Student: The target is the ribosomal processing cysteine protease Prp from Bacillota: MIEVIFKKNNKLIKFSSKGHANFNENGKDLICSAVSSIIIGGLNALQNKDSFVIKIKSGYVDVESLIDASEHDIIVFETIYIQLKTIEENYSKYLKVI

The starting nanobody is: QVQLQESGGGLVQAGGSLRLSCAASGRTSGIHRMAWFRQTPGKEREFVAAIPLKDGRPLYADSVKGRLTISRGNAKNTVSLQMNVLKPDDTAVYYCAAFERGGLNQLLYWGQGTQVTVSS

Backbone model:
């Protein structure tokens, strides 16, 4: 199961994703592919990447803002969150979004 | 491996100044940005300032703007933190950090820290 945690305190962002969906066999997991595309694509859309500490490795993403995030970058994270909640709606056994 | 060595910590009266320095050694070719964080006992590590090693503007936490200045040092892979108009609330262990490039994946290396104590 993939666990996503998104926290926003005013303009300070904390975001993490851990685990594997295990929906399909290794290398063919549609849930992992969709979640990874949403998260990585979203992080690439950040305008002020140097305002965050970003750590990515297999089955693990961690993002924390160093300073207040811009309005644009807050919307990016909120969009990531909404898309992940949309997947969770039908795949809650494989993805949990908090 | 990247090793970070902080120096310049100590005891200072409120309103005084200190200058911290940090040098990166070892396998430094991938280091593109250095930073200062600070930590008081029982609290999470707090961002202070960061600066790219080649080009670009420094980044500051709002709590330190106008009082603390990060700059590139004279030696390669060296940064300093000029700390002016120090307050007791600035008392902390100050940690140097270095960022290794990896696309979106940022590897952080940490120094051992240097104590700054501001007495009233």
């Amino acid at each position: 199961m993939i666990e996503v945690i998104f926290k926003k305190n005013n303009k300070l962002i904390k975001f993490s994703s851990k685990g594997h969906a295990n929906f399909n066999e290794n290398g063919k997991d549609l849930i992992c592919s969709a979640v990874s595309s949403i998260i990585i694509g979203g992080l690439n859309a950040l305008q002020n990447k140097d305002s965050f500490v970003i750590k990515i490795k297999s089955g693990y993403v961690d993002v924390e803002s160093l300073i207040d995030a811009s309005e644009h970058d807050i919307i990016v994270f909120e969009t990531i969150y909404i898309q992940l909640k949309t997947i969770e709606e039908n795949y809650s056994k494989y993805l949990k979004v908090i | 491996q990247v090793q970070l060595q902080e120096s310049g910590g100590g005891l200072v009266q409120a309103g005084g100044s200190l200058r911290l320095s940090c040098a990166a050694s070892g396998r430094t070719s991938g280091i593109h940005r250095m930073a200062w964080f600070r930590q008081t006992p029982g609290k999470e590590r707090e961002f202070v300032a960061a600066i790219p090693l080649k080009d670009g503007r420094p980044l500051y936490a709002d709590s330190v703007k106008g009082r603390l200045t990060i700059s590139r040092g004279n030696a390669k892979n060296t940064v300093s933190l000029q700390m002016n108009v120090l307050k007791p609330d600035d008392t902390a262990v100050y940690y140097c950090a270095a960022f290794e490039r990896g696309g979106l994946n940022q590897l952080l290396y940490w120094g051992q820290g240097t104590q700054v104590t501001v007495s009233s």

Tutor: Nothing here is measured in a lab; both the structures and the effect of each mutation are computed predictions.

Student: Numbering sequentially along each chain, what does Leu59Thr in the nanobody's CDR2 do?

Tutor: It is predicted to weaken binding greatly, so the starting design stays as the template. Leu59 rests against the target's Ile67, whereas the threonine variant has no reliable predicted placement. A shorter, more polar side chain may cover that hydrophobic residue poorly.

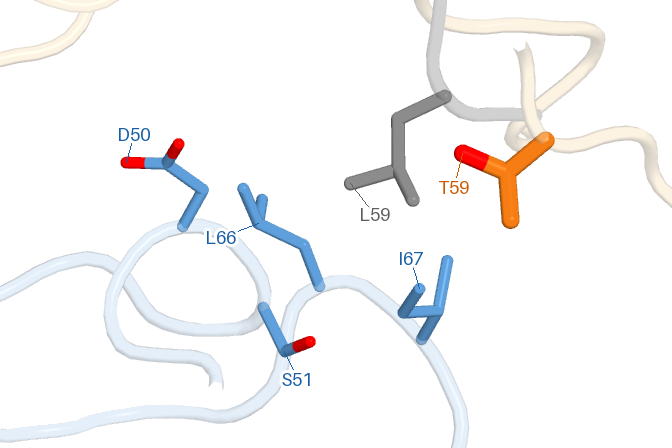
Leu59Thr, with the old side chain gray, the new one orange, and target residues Asp50, Ser51, Leu66 and Ile67 blue. The close-ups each come from a single predicted structure, whose polar contacts are dashed; only those that persist from model to model count as bonds in the text.

Student: What about Arg33His in CDR1?

Tutor: Predicted binding is sharply reduced. Arg33 lies against the target's Asp50, forming a salt bridge and a hydrogen bond to its backbone. With histidine, the docking is uncertain; being shorter and mostly uncharged, it probably cannot replace those interactions.

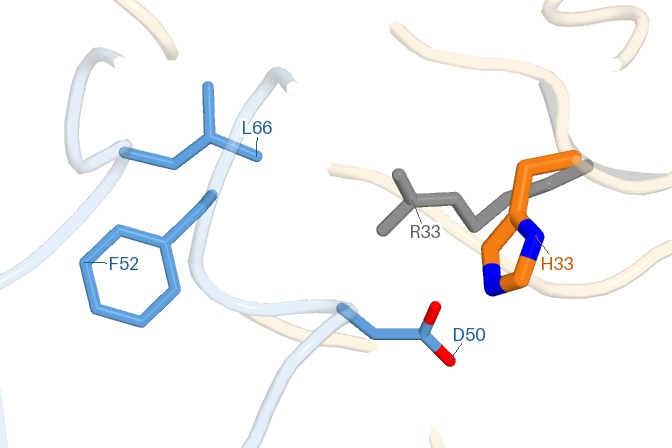
Arg33His laid onto the template's pose, with target Asp50, Phe52 and Leu66.

Student: And Leu59Pro together with Asn105Trp in CDR3?

Tutor: The pair is strongly disfavored by the calculation. In the template, Leu59 meets target Ile67, while Asn105 only grazes target Ile56. The variant's structure is too uncertain to interpret, and the two effects cannot be separated.

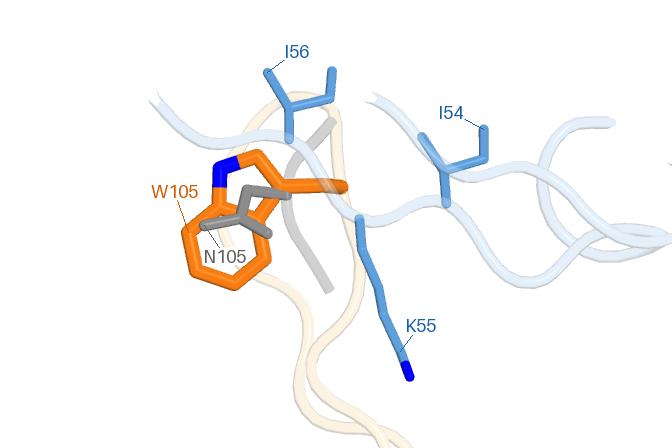
Asn105Trp with target Ile54, Lys55 and Ile56.

Student: How does Leu104Phe in CDR3 fare?

Tutor: It is predicted to impair binding. Both side chains nestle among the target's Leu43, Asn44, Lys49, Ile54 and Ile56. Binder Arg101 gains a salt bridge to target Asp50, but binder Gln106 loses its hydrogen bond to the backbone of Ile54. The bulkier ring may shift the loop.

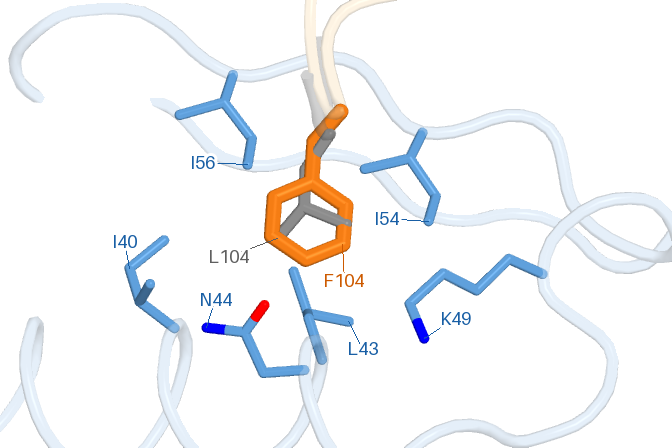
Leu104Phe with target Ile40, Leu43, Asn44, Lys49, Ile54 and Ile56.

Student: What happens with Arg33Tyr?

Tutor: This is predicted to diminish binding severely, and no dependable complex emerges. Tyrosine can donate a hydrogen bond, but it lacks the positive charge that arginine offers target Asp50, a likely reason for the loss.

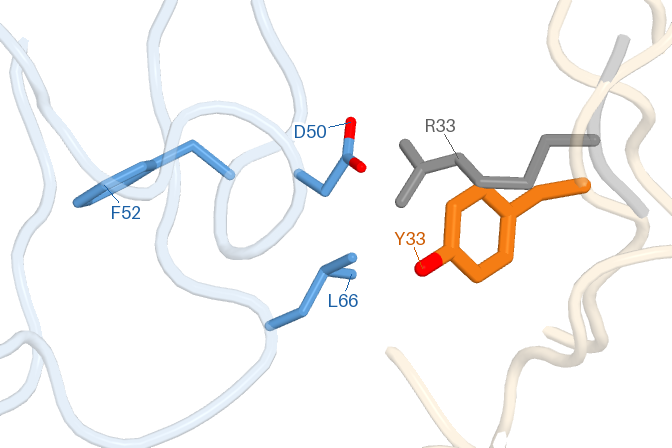
Arg33Tyr with target Asp50, Phe52 and Leu66.

Student: And Leu59Arg?

Tutor: Predicted binding is greatly reduced. Leucine's nonpolar contact with target Ile67 is presumably hard to reproduce with a charged side chain, though the placement is too doubtful to show what arginine touches.

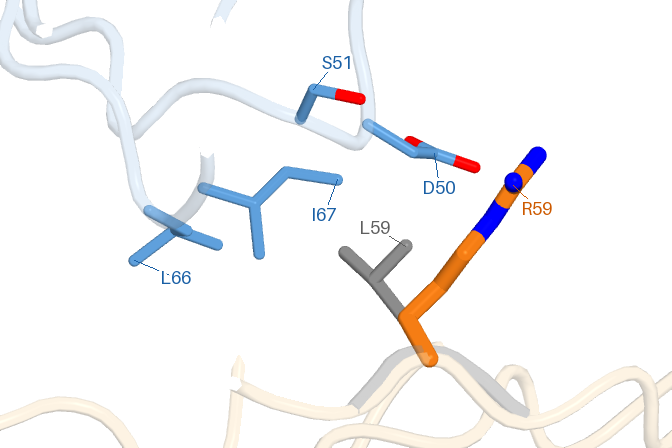
Leu59Arg laid onto the template's pose, with target Asp50, Ser51, Leu66 and Ile67.

Student: What does Leu104Glu do?

Tutor: It is predicted to weaken binding. Glutamate keeps the contact with target Ile56 but gives up Leu43, Asn44, Lys49 and Ile54. Burying a carboxylate is costly, which may keep it out of this partly hydrophobic site.

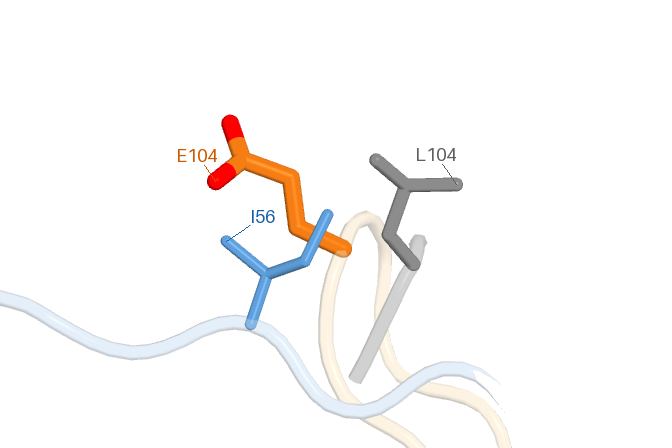
Leu104Glu with target Ile56, the template laid onto the variant's pose.

Student: Suppose Leu59Arg is combined with Leu108Val in CDR3?

Tutor: That variant is heavily disfavored by the calculation. In the template, Leu59 touches target Ile67 and Leu108 just brushes target Val53; the variant has no trustworthy arrangement. Leu59Arg alone does similar damage, so this says little about valine.

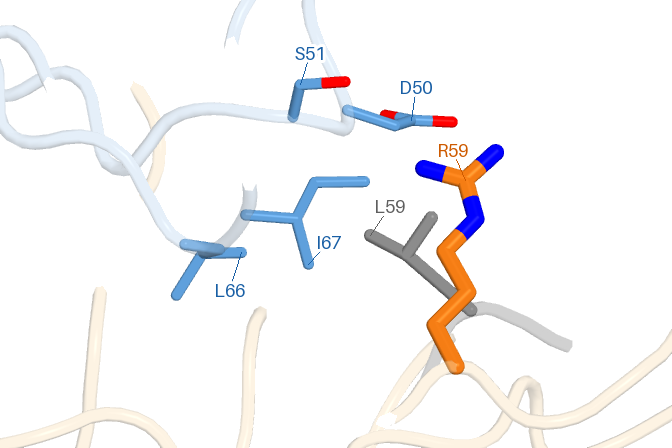
Leu59Arg with target Asp50, Ser51, Leu66 and Ile67.

Student: How about Leu104Ile?

Tutor: Predicted binding is essentially unchanged, and the template keeps leucine. Isoleucine reaches the same target residues, suggesting that the site accepts either branching pattern in an aliphatic side chain of this size.

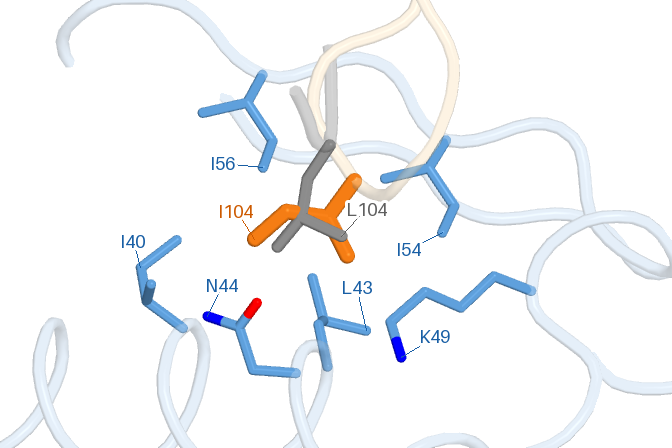
Leu104Ile with target Ile40, Leu43, Asn44, Lys49, Ile54 and Ile56.

Student: And Phe99Gly in CDR3?

Tutor: It is predicted to impair binding severely. Phe99 leans on target Val53, and without it the nanobody cannot be placed with confidence. Glycine removes that hydrophobic surface and may also loosen the loop.

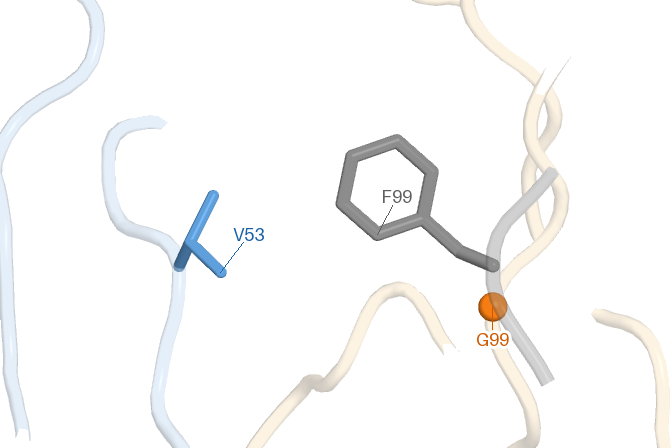
Phe99Gly with target Val53.

Student: What comes of Asn105Ile?

Tutor: Predicted binding is much reduced. Isoleucine settles against target Ile56, which asparagine only skims, but binder Gln106 loses its hydrogen bond to the backbone of target Ile54. The added packing may come at the expense of the neighbor's alignment.

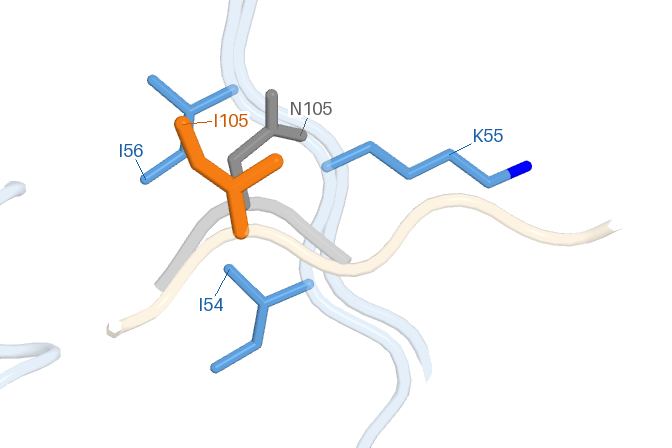
Asn105Ile with target Ile54, Lys55 and Ile56.

Student: What about Gln106Asp, also in CDR3?

Tutor: It is predicted to improve binding, and this variant becomes the template. Glutamine contacts target Val53 and Ile54 and hydrogen-bonds to the Ile54 backbone. Aspartate keeps such a bond and adds one directly between the two backbones.

Elsewhere, binder Arg33 gains a hydrogen bond to the backbone of target Phe52, and binder Arg101 forms a salt bridge with target Asp50. Framework Glu44 also no longer sits near the like-charged target Glu64. The shorter side chain may let CDR3 lie closer along the target's strand.

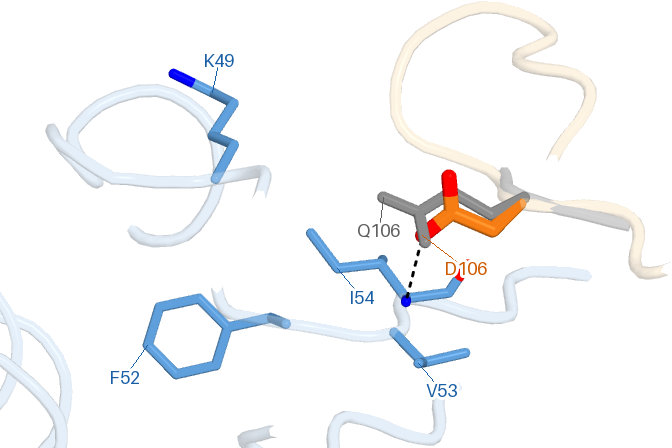
Gln106Asp with target Lys49, Phe52, Val53 and Ile54.

Student: On that template, what does Arg33Phe do?

Tutor: It is predicted to weaken binding drastically. Arg33 here pairs with the charge of target Asp50 and bonds to the backbones of Asp50 and Phe52. Phenylalanine's side chain can do neither, which probably explains why no convincing docking appears.

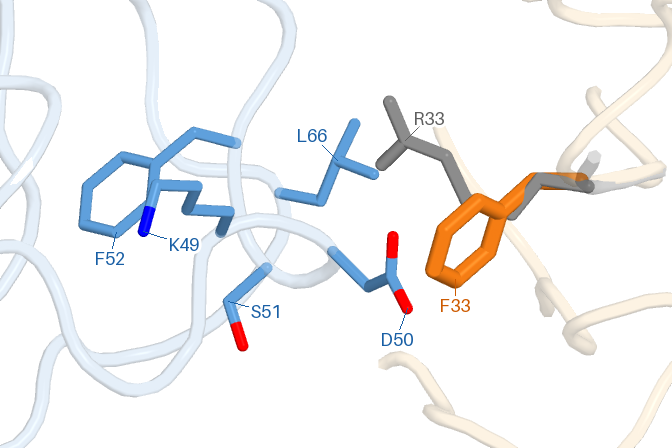
Arg33Phe laid onto the template's pose, with target Lys49, Asp50, Ser51, Phe52 and Leu66.

Student: And Gly102Thr with Asn105Ser, both in CDR3?

Tutor: Together they are predicted to boost binding, and both enter the template. Position 102 has no consistent target contact before or after. With Asp106 present, Asn105 already touches target Ile56 and hydrogen-bonds to its backbone, and serine does the same. These contacts don't explain the gain, and neither mutation can be credited alone.

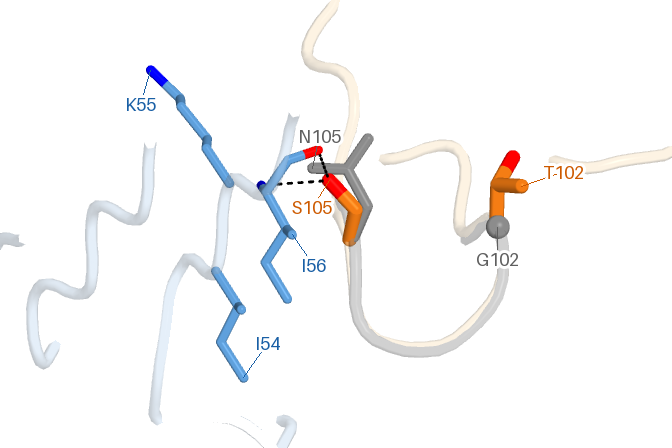
Asn105Ser and Gly102Thr with target Ile54, Lys55 and Ile56.

Student: How does Pro52Val in CDR2 fare alongside Ser105Tyr?

Tutor: The combination is disfavored by the calculation. Valine presses on target Asp50, which proline hardly reaches. Tyrosine spreads over target Ile54, Lys55 and Ile56 but loses serine's hydrogen bond to the Ile56 backbone. Binder Arg57 gains a salt bridge to Asp50, and binder Leu104 picks up target Ile40 and Ile54. The lost bond may outweigh all this extra contact, although replacing proline could also be responsible.

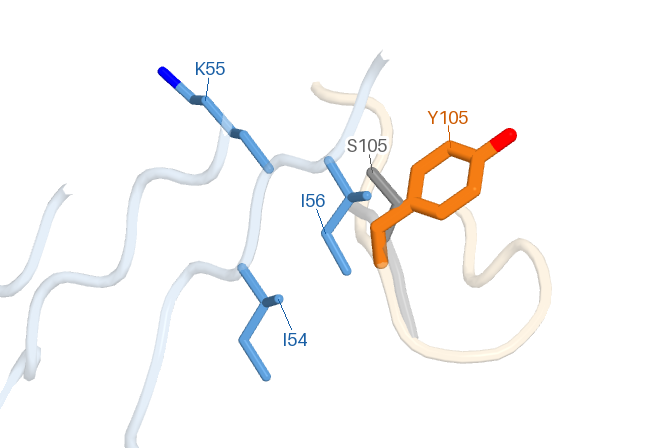
Ser105Tyr with target Ile54, Lys55 and Ile56.

Student: What does His32Asn in CDR1 do?

Tutor: It is predicted to strengthen binding and joins the template. Both residues make only glancing contact with target Asp50. Binder Arg101, however, now lies against target Lys49 and hydrogen-bonds to the backbones of Lys49 and Phe52, so the benefit may be indirect.

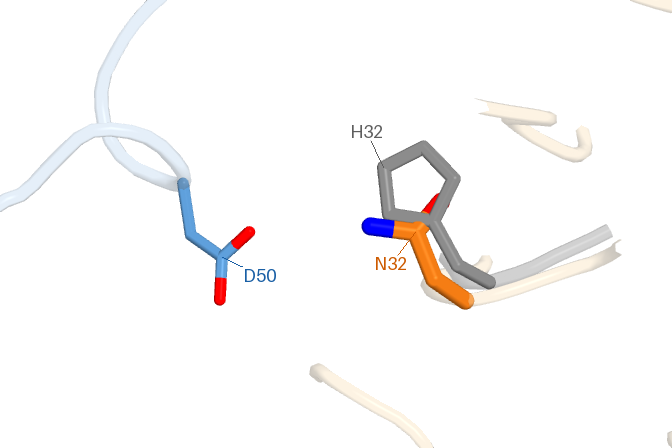
His32Asn with target Asp50.

Student: And Leu104Gln with Asp106Trp?

Tutor: This pair is predicted to diminish binding greatly. Glutamine hydrogen-bonds to target Asn44 and still touches Ile56, but loses leucine's packing against Leu43, Asn44 and Lys49. Tryptophan retains contact with target Val53 and Ile54 and the backbone pairing, but lacks aspartate's additional bond to Ile54. Binder Arg33 also loses its bond to target Phe52, and binder Arg101 lets go of target Lys49. Either mutation, or both, could be responsible.

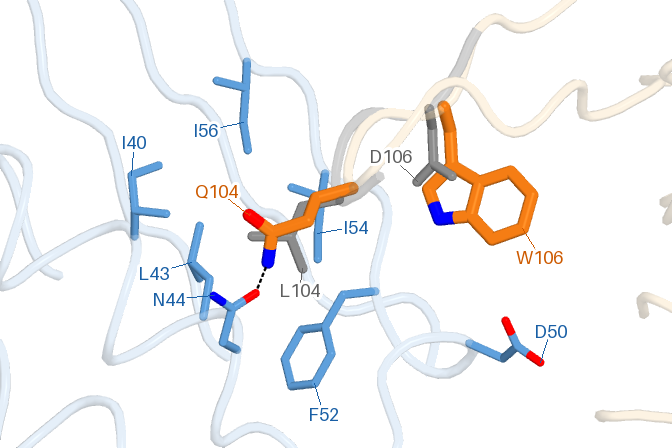
Leu104Gln and Asp106Trp with target Ile40, Leu43, Asn44, Asp50, Phe52, Ile54 and Ile56.

Student: Which design comes out best overall?

Tutor: The one carrying His32Asn, Gly102Thr, Asn105Ser and Gln106Asp. Its predicted binding is greatly improved over the start, and its interface is modelled with confidence. Its sequence is: QVQLQESGGGLVQAGGSLRLSCAASGRTSGINRMAWFRQTPGKEREFVAAIPLKDGRPLYADSVKGRLTISRGNAKNTVSLQMNVLKPDDTAVYYCAAFERTGLSDLLYWGQGTQVTVSS

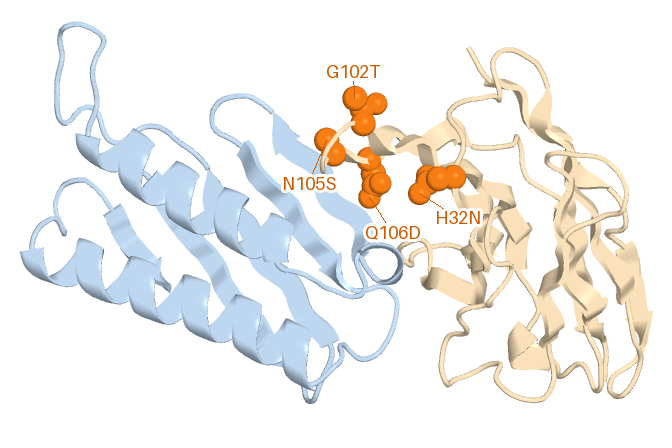
The whole final complex, with the target pale blue, the binder pale orange, and side chains that differ from the start as orange spheres.

Student: So what does this target want from a binder?

Tutor: The predictions favor arginines at binder positions 33 and 101, pairing with target Asp50 and bonding to the nearby backbone. Along the target's strand, they favor short polar residues, with Ser105 bonding to Ile56 and Asp106 to Ile54. Asn32 seems to help indirectly, while Thr102 is supported only in combination with Ser105.

They also favor hydrophobic cover: leucine or isoleucine at 104 between target Leu43 and Ile56, and Phe99 on target Val53. Binder Leu108 also covers Val53, and framework Phe37 and Phe47 cover the target's Leu66 and Ile67 patch, though no variant isolates their roles. Leu59 is worth keeping because every variant replacing it is strongly disfavored, even though it is not among the final model's main contacts.

The calculations argue against ring side chains at 33, glycine at 99, an aromatic or acidic residue at 104, and probably bulky residues at 105 and 106. No variant that trades a hydrogen bond to the target's strand for extra packing is favored.